# Fitting a nanobody to IscA

How can one binding surface suit greasy side chains, acidic groups and exposed backbone at once? The strands at this site on IscA, an iron-binding Fe-S cluster assembly protein from Propionibacteriales, present all three.

Target sequence: MFSQFSQGAILLALTSNAALVIQSLTNSPDLPGSAGLRITALPEDQQSLSLAVAPEPAAGDTVVEEQGARVFLEPSASSMLDQMVLDAEVDAQGSVQFFLGTQSGGPSPSDDGAPA

Starting nanobody: QVQLQESGGGLVQPGGSLRLSCAASGFTISSSGMSWVRQAPGEGREWVSYITAFGGVKYYARSVKGRFTIARDNVKNTLYLLMDSLKSDDTAVYYCARIENSPDLSWIKLHWGQGTQVTVSS

Predicted structure:
Amino acid sequence: MFSQFSQGAILLALTSNAALVIQSLTNSPDLPGSAGLRITALPEDQQSLSLAVAPEPAAGDTVVEEQGARVFLEPSASSMLDQMVLDAEVDAQGSVQFFLGTQSGGPSPSDDGAPA
Amino acid sequence: QVQLQESGGGLVQPGGSLRLSCAASGFTISSSGMSWVRQAPGEGREWVSYITAFGGVKYYARSVKGRFTIARDNVKNTLYLLMDSLKSDDTAVYYCARIENSPDLSWIKLHWGQGTQVTVSS
Repeated sequence: MFSQFSQGAILLALTSNAALVIQSLTNSPDLPGSAGLRITALPEDQQSLSLAVAPEPAAGDTVVEEQGARVFLEPSASSMLDQMVLDAEVDAQGSVQFFLGTQSGGPSPSDDGAPA
Repeated sequence: QVQLQESGGGLVQPGGSLRLSCAASGFTISSSGMSWVRQAPGEGREWVSYITAFGGVKYYARSVKGRFTIARDNVKNTLYLLMDSLKSDDTAVYYCARIENSPDLSWIKLHWGQGTQVTVSS
């Protein structure tokens, strides 16, 4: 019985910045309203995650839906990102970077990274 | 090629202190967000601390806040984790990590070092 290490019990969280970025990528007139960002682990390199817009989740995906953003995690990616927060940083020129690290719901200007 | 090399781990008594180092090559540490992550035996990876690329904003897991300090030395291209008031629950392999983003956001890559063992035991 594998009660404590079940890979479906804890989810990736999104900050407000990440949710806005994901919405901007997936809310196109050419996409259904169910579209989301699908995250997969690459077979040869378990440290790399592919990000692609998908019209719906694949069988076995974990679905994270926050603030109108949808993320579809294949099982390997879900394991890699378990208990982590996907955040995004947008500079003044509009360049976007995703990053992982905090468990807070958004950045704090002090050293306070308390989990949500 | 991106390389991350941790050092500074060891055996320490409860209440003790350690400074971990992560020497970076293949990129400029000041231009990248950097993380410390730890893994105890038989456990999943636990995020410990993060410092942002711009502004140097520091984040800490609740379990280490007030005891650990993340810092970056841009001249030496090195990330540090200063650990005070160590407890047995801090025993783990500690990794520094970097998230690389493709310019078109089609992929991200997590870069991990080889890790350095921290053991807190009397």

Every structure and effect on binding here is computed, not measured. Numbering runs sequentially along each chain, and residues belong to the nanobody unless marked as the target's. Each variant is built on and compared with the running best, which changes only where stated.

## 1. F54N

Q: F54 in CDR2 only grazes target E89. What does a polar asparagine do here?

A: Computed binding holds steady. N54 finds no lasting partner, suggesting that the ring contributes little in this pose.

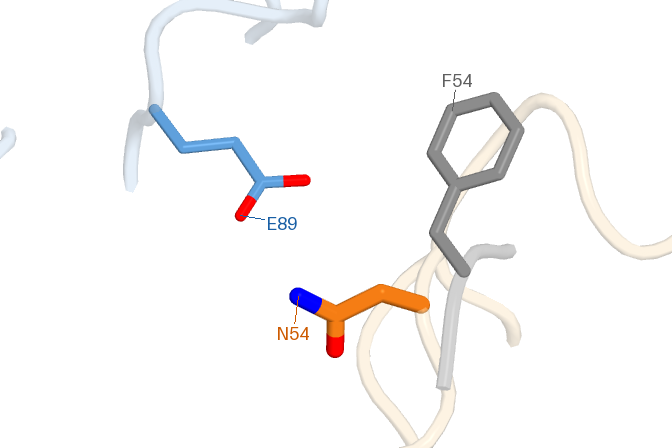
F54N beside target E89, with the old side chain gray, the new one orange and target residues blue. These views use one predicted model apiece and draw its polar contacts as dashes; some don't hold up in repeat predictions, and the text doesn't count them.

## 2. L105T

Q: L105 in CDR3 rests against target V96 and F98. How does threonine compare?

A: It brings a predicted loss. No reliable pose emerges, but a shorter, polar side chain probably covers this hydrophobic patch less well.

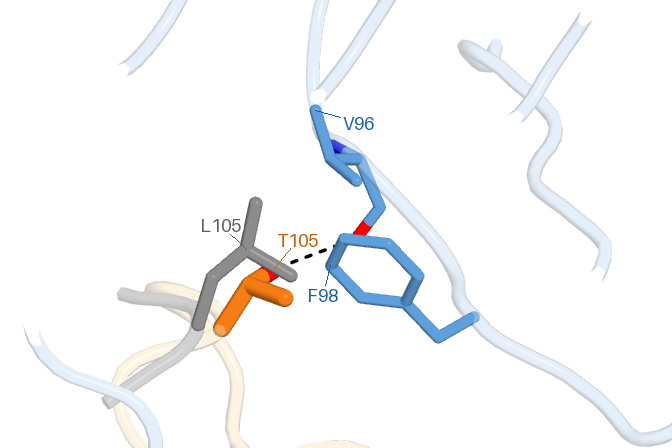
L105T with target V96 and F98.

## 3. A53R

Q: A53 in CDR2 has no stable target contact. What follows from arginine?

A: The predicted effect is neutral. The pose shifts and R53 forms a salt bridge with target D91, perhaps only repaying the cost of taking both charges out of water.

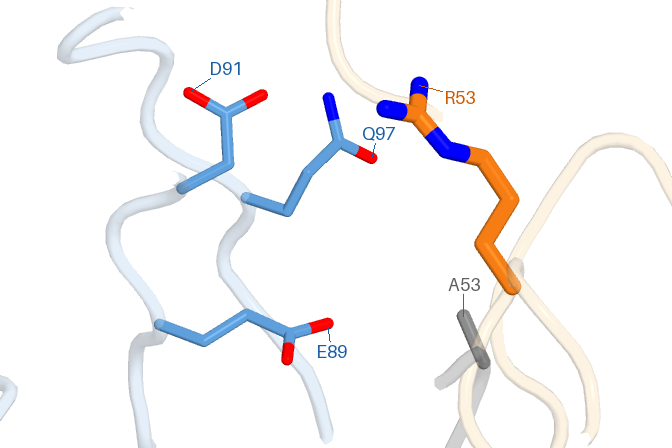
A53R with target E89, D91 and Q97.

## 4. L110A

Q: L110 in CDR3 packs against target L49 and L100 and shares a backbone hydrogen bond with target Q47. What happens with alanine?

A: Computed binding goes down sharply. The pose is uncertain, though a lone methyl group is unlikely to span the two target leucines.

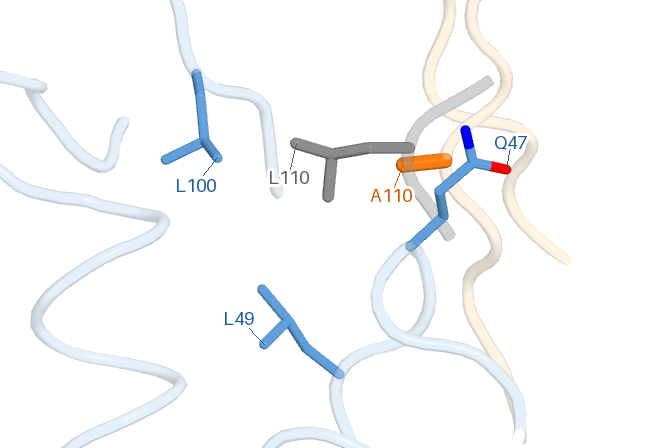
L110A laid onto the earlier pose, with target Q47, L49 and L100.

## 5. N101F

Q: N101 in CDR3 lies against target Q97 and F98, hydrogen bonding to the latter's backbone. How does phenylalanine fare?

A: The predicted loss is large, and the nanobody cannot be placed confidently. The ring cannot make that hydrogen bond and may also crowd the strand.

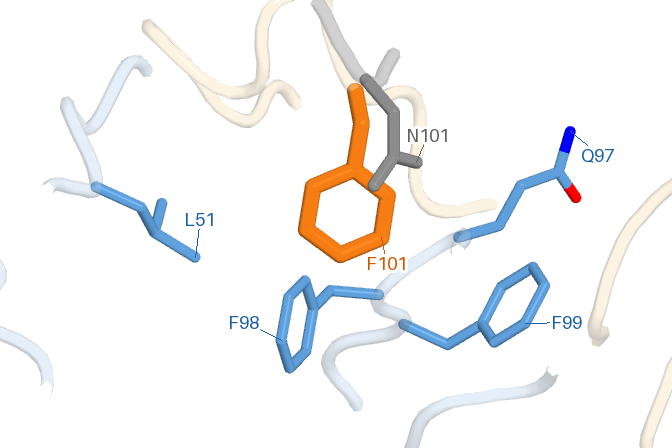
N101F with target L51, Q97, F98 and F99.

## 6. K109T

Q: K109 in CDR3 forms a salt bridge with target D45 and touches target S48. What does threonine change?

A: Computed binding stays about level. T109 packs against target Q47 and hydrogen bonds to target S48, which may offset the missing salt bridge.

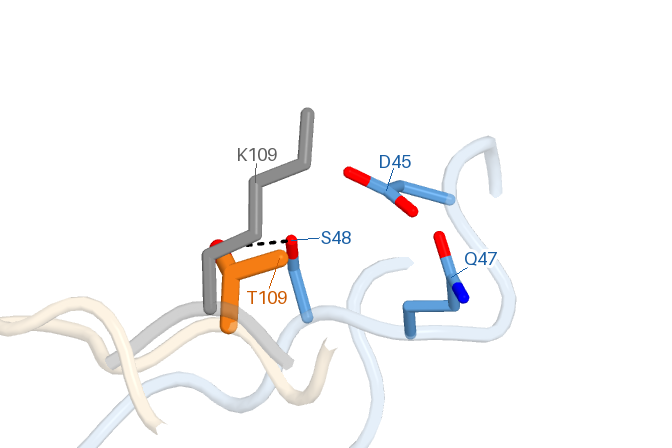
K109T with target D45, Q47 and S48.

## 7. W107L

Q: W107 in CDR3 just brushes target L49, S50 and L51. What is the effect of leucine?

A: The predicted effect is negative, with no dependable pose. Such light contacts do not explain it; tryptophan may help shape the loop.

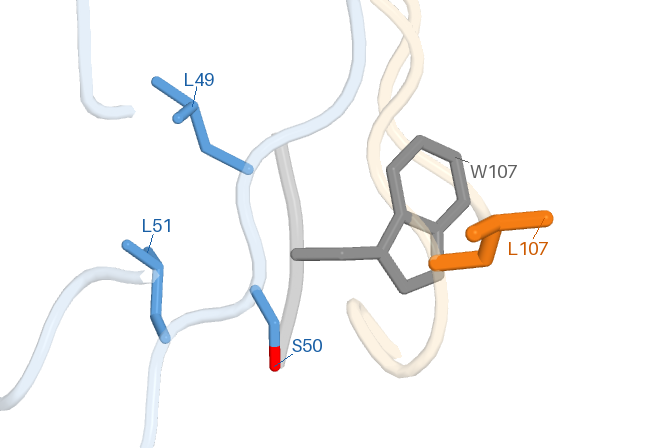
W107L laid onto the earlier pose, with target L49, S50 and L51.

## 8. Y50F

Q: Y50 in CDR2 leans on target F99. What if it becomes phenylalanine, the same ring without the hydroxyl?

A: Computed binding goes down and the pose is unresolved. The original contacts offer no explanation, since they include no hydrogen bond from that hydroxyl to the target.

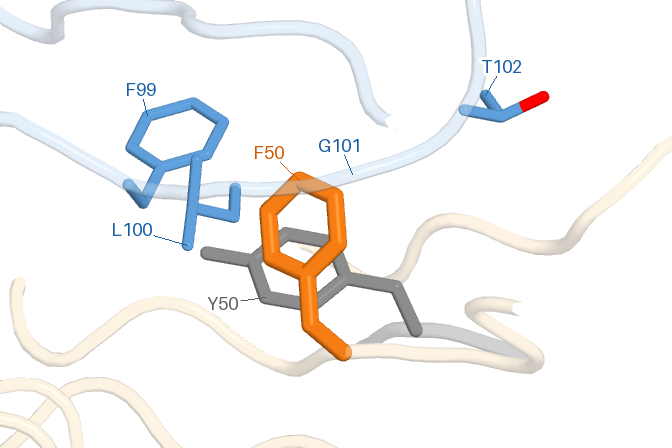
Y50F with target F99, L100, G101 and T102.

## 9. S106N

Q: S106 in CDR3 pairs backbone to backbone with target L51. How does asparagine compare?

A: There is no clear predicted change. The hydrogen bond survives a shift in pose, as seems reasonable for a contact made by the main chain.

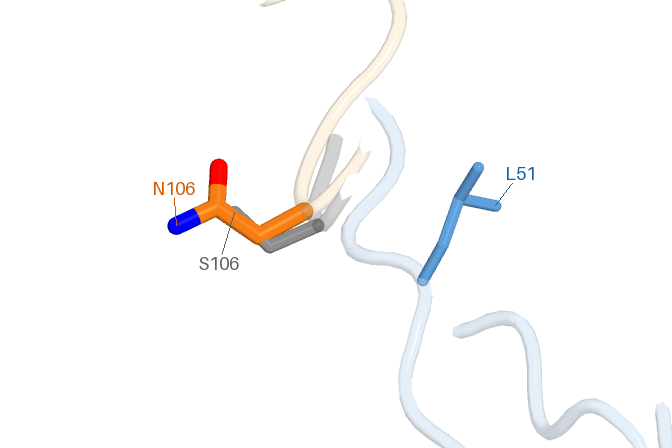
S106N with target L51.

## 10. Y50L

Q: What if Y50, against target F99, becomes the aliphatic leucine?

A: Computed binding is about the same. In a shifted pose, L50 meets target F99 and G101, and T52 hydrogen bonds to target E89, while some CDR3 packing disappears. This rearrangement may be why leucine is tolerated when phenylalanine is not.

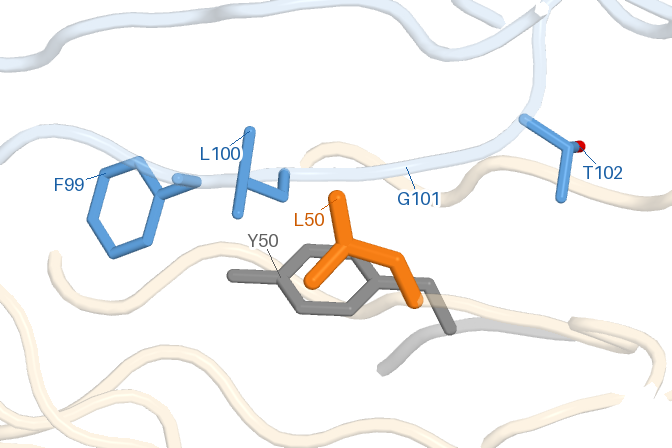
Y50L with target F99, L100, G101 and T102.

## 11. I99V

Q: I99 in CDR3 sits against target F99 and L100. What does valine, one carbon smaller, do?

A: Neither a gain nor a loss is predicted. V99 keeps both contacts and adds target F98, so either branched hydrophobic residue appears to serve.

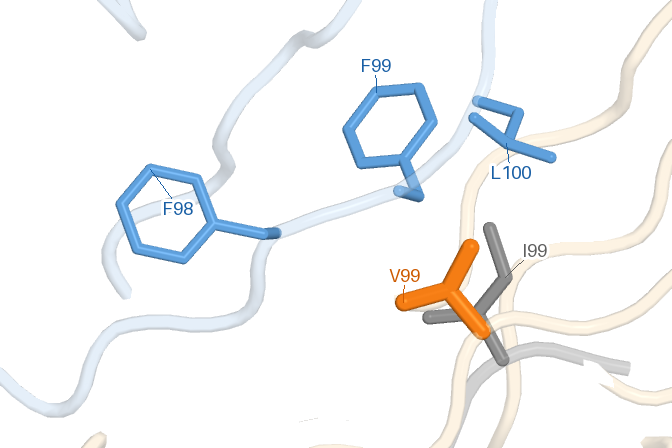
I99V with target F98, F99 and L100.

## 12. A53L

Q: A53 lacks a steady partner on the target. How does leucine fare in this CDR2 position?

A: The result is a predicted loss, without a trustworthy pose. Size alone cannot explain it, because arginine is tolerated; leucine's forked end may be harder to accommodate.

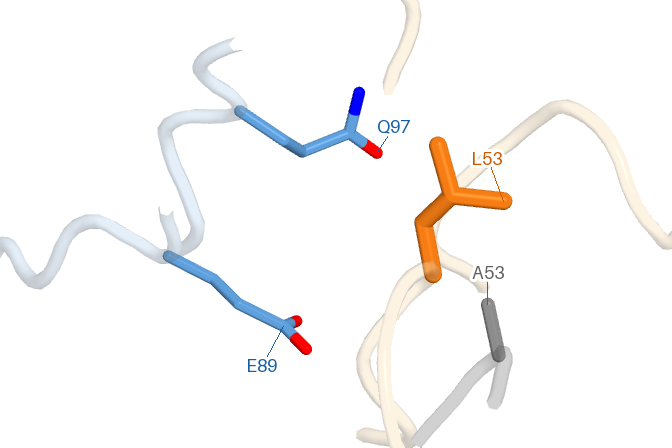
A53L with target E89 and Q97.

## 13. G55K

Q: G55 in CDR2 makes no persistent target contact. What follows from lysine?

A: Computed binding goes up, and G55K enters the running best. The pose shifts, and K55 packs against target E89 and hydrogen bonds to it through its own backbone. Y50 gains a hydrogen bond to target D87, and T52 to target E89. Lysine suits these acidic surroundings, but no salt bridge appears, so the benefit may come from reseating the loop.

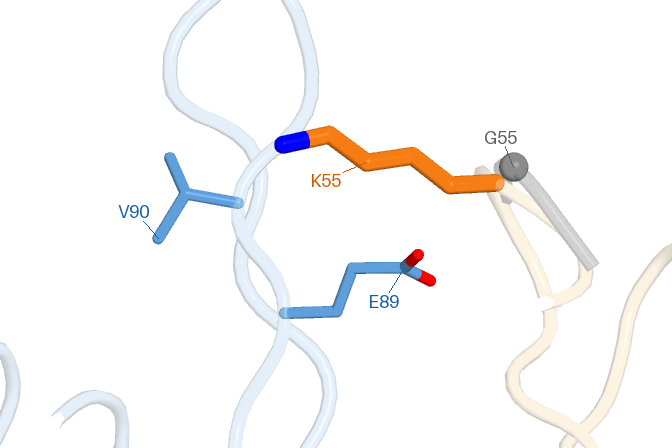
G55K with target E89 and V90, the old binder laid onto the new pose.

## 14. I108L

Q: I108 in CDR3 now contacts target L49 and L100, pairing its backbone with that of target L49. What does its isomer leucine do?

A: The predicted effect is positive, so I108L is carried forward. As the pose shifts, L108 keeps the backbone bond and nestles against target L49, L51 and F98. Branching one carbon farther out probably fits this hydrophobic cluster better, although T52 loses its bond to target E89.

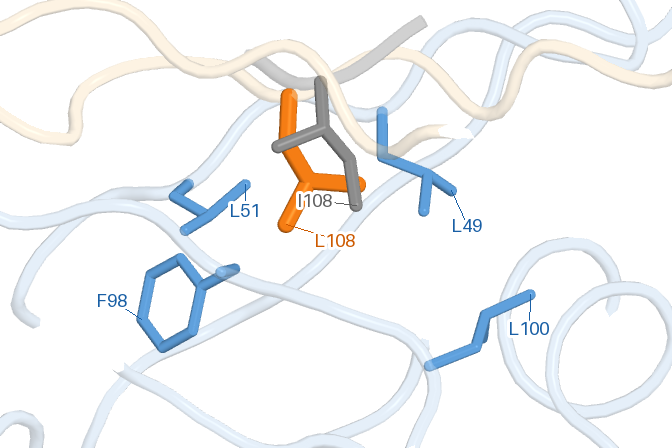
I108L with target L49, L51, F98 and L100.

## 15. A53V

Q: In the running best, the backbone of A53 hydrogen bonds to target E89. What happens with valine?

A: A predicted gain makes this variant the running best. V53 retains the bond and adds packing against target Q97 and F99, while framework W47 reaches target M84 in the adjusted pose. A compact branched side chain seems to fill the space well. Arginine and leucine are tested without G55K+I108L, however, so the background may also matter.

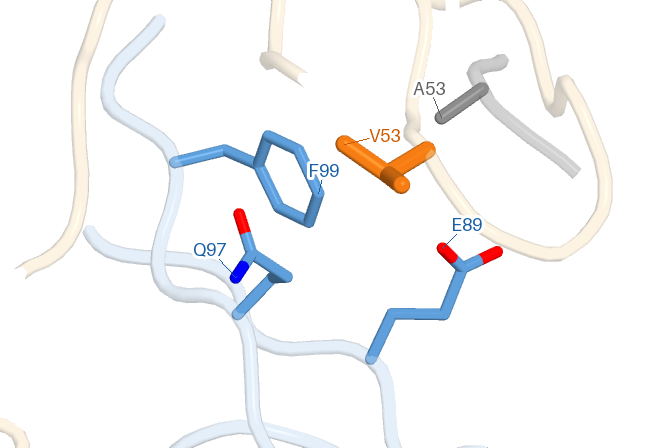
A53V with target E89, Q97 and F99.

## 16. K109Y

Q: K109 in CDR3 now only skims target Q47 and S48. How does tyrosine compare?

A: Computed binding goes down steeply. Y109 makes only glancing contact with target L42 and L49, and the pose shifts, separating V53 from target F99 and loosening N101 against target F98. Given threonine's neutral result in an earlier background, the bulky ring is a likelier cause than the lost charge.

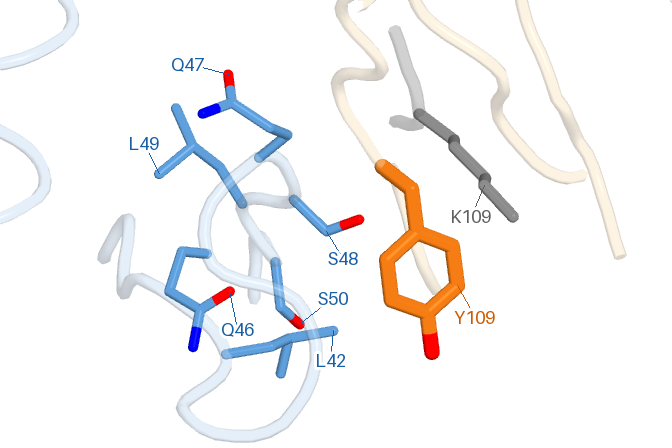
K109Y with target L42, Q47, S48 and L49.

## 17. N101T

Q: N101 now packs against target Q97 and F98, hydrogen bonding to the former and to the latter's backbone. What does threonine do?

A: The predicted effect is negligible. T101 still touches target Q97 and bonds to the backbone of target F98. Unlike phenylalanine, a small polar residue apparently preserves this position's role.

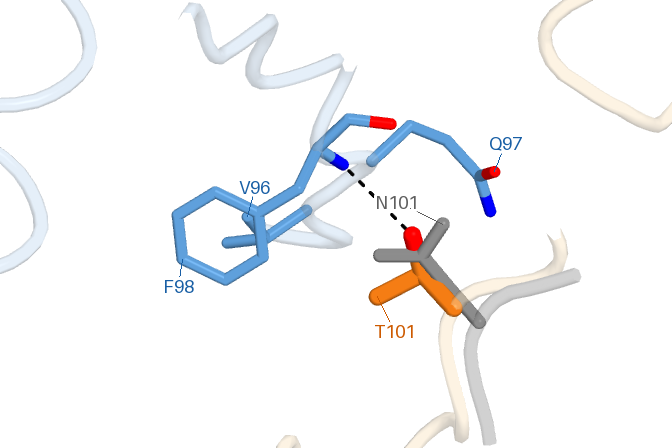
N101T with target V96, Q97 and F98.

## What the predictions favor

The best design overall is A53V+G55K+I108L, a large predicted gain over the start.

Final sequence: QVQLQESGGGLVQPGGSLRLSCAASGFTISSSGMSWVRQAPGEGREWVSYITVFKGVKYYARSVKGRFTIARDNVKNTLYLLMDSLKSDDTAVYYCARIENSPDLSWLKLHWGQGTQVTVSS

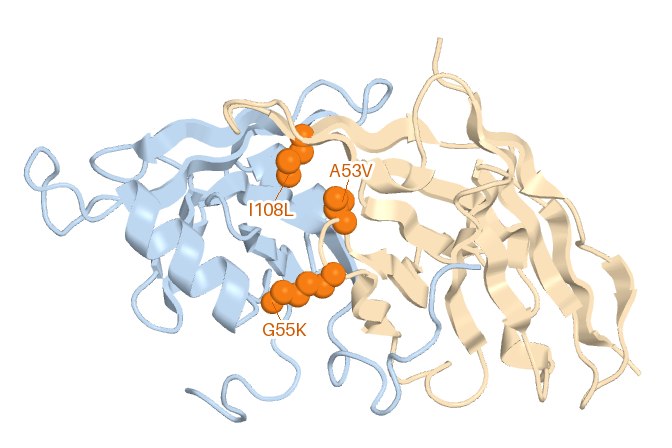
The final complex, with the target pale blue, the nanobody pale orange and the side chains of A53V+G55K+I108L as orange spheres.

In CDR3, the predictions favor backbone pairing from S106, L108 and L110 to target L51, L49 and Q47, respectively. Leucines at 105, 108 and 110 cover the hydrophobic surface of target L49, L51, V96, F98 and L100. Position 99 accepts isoleucine or valine, and 101 suits a small hydrogen bond donor facing the backbone of target F98.

In CDR2, they favor valine at 53 against target Q97 and F99, and lysine at 55, with the loop's backbone bonding to target E89. Tyrosine at 50 reaches both target D87 and F99, while framework W47 covers target M84, G101 and T102.

They disfavor shrinking the leucines at 105 and 110, aromatic rings at 101 or 109, and, in the starting background, Y50F, A53L and W107L.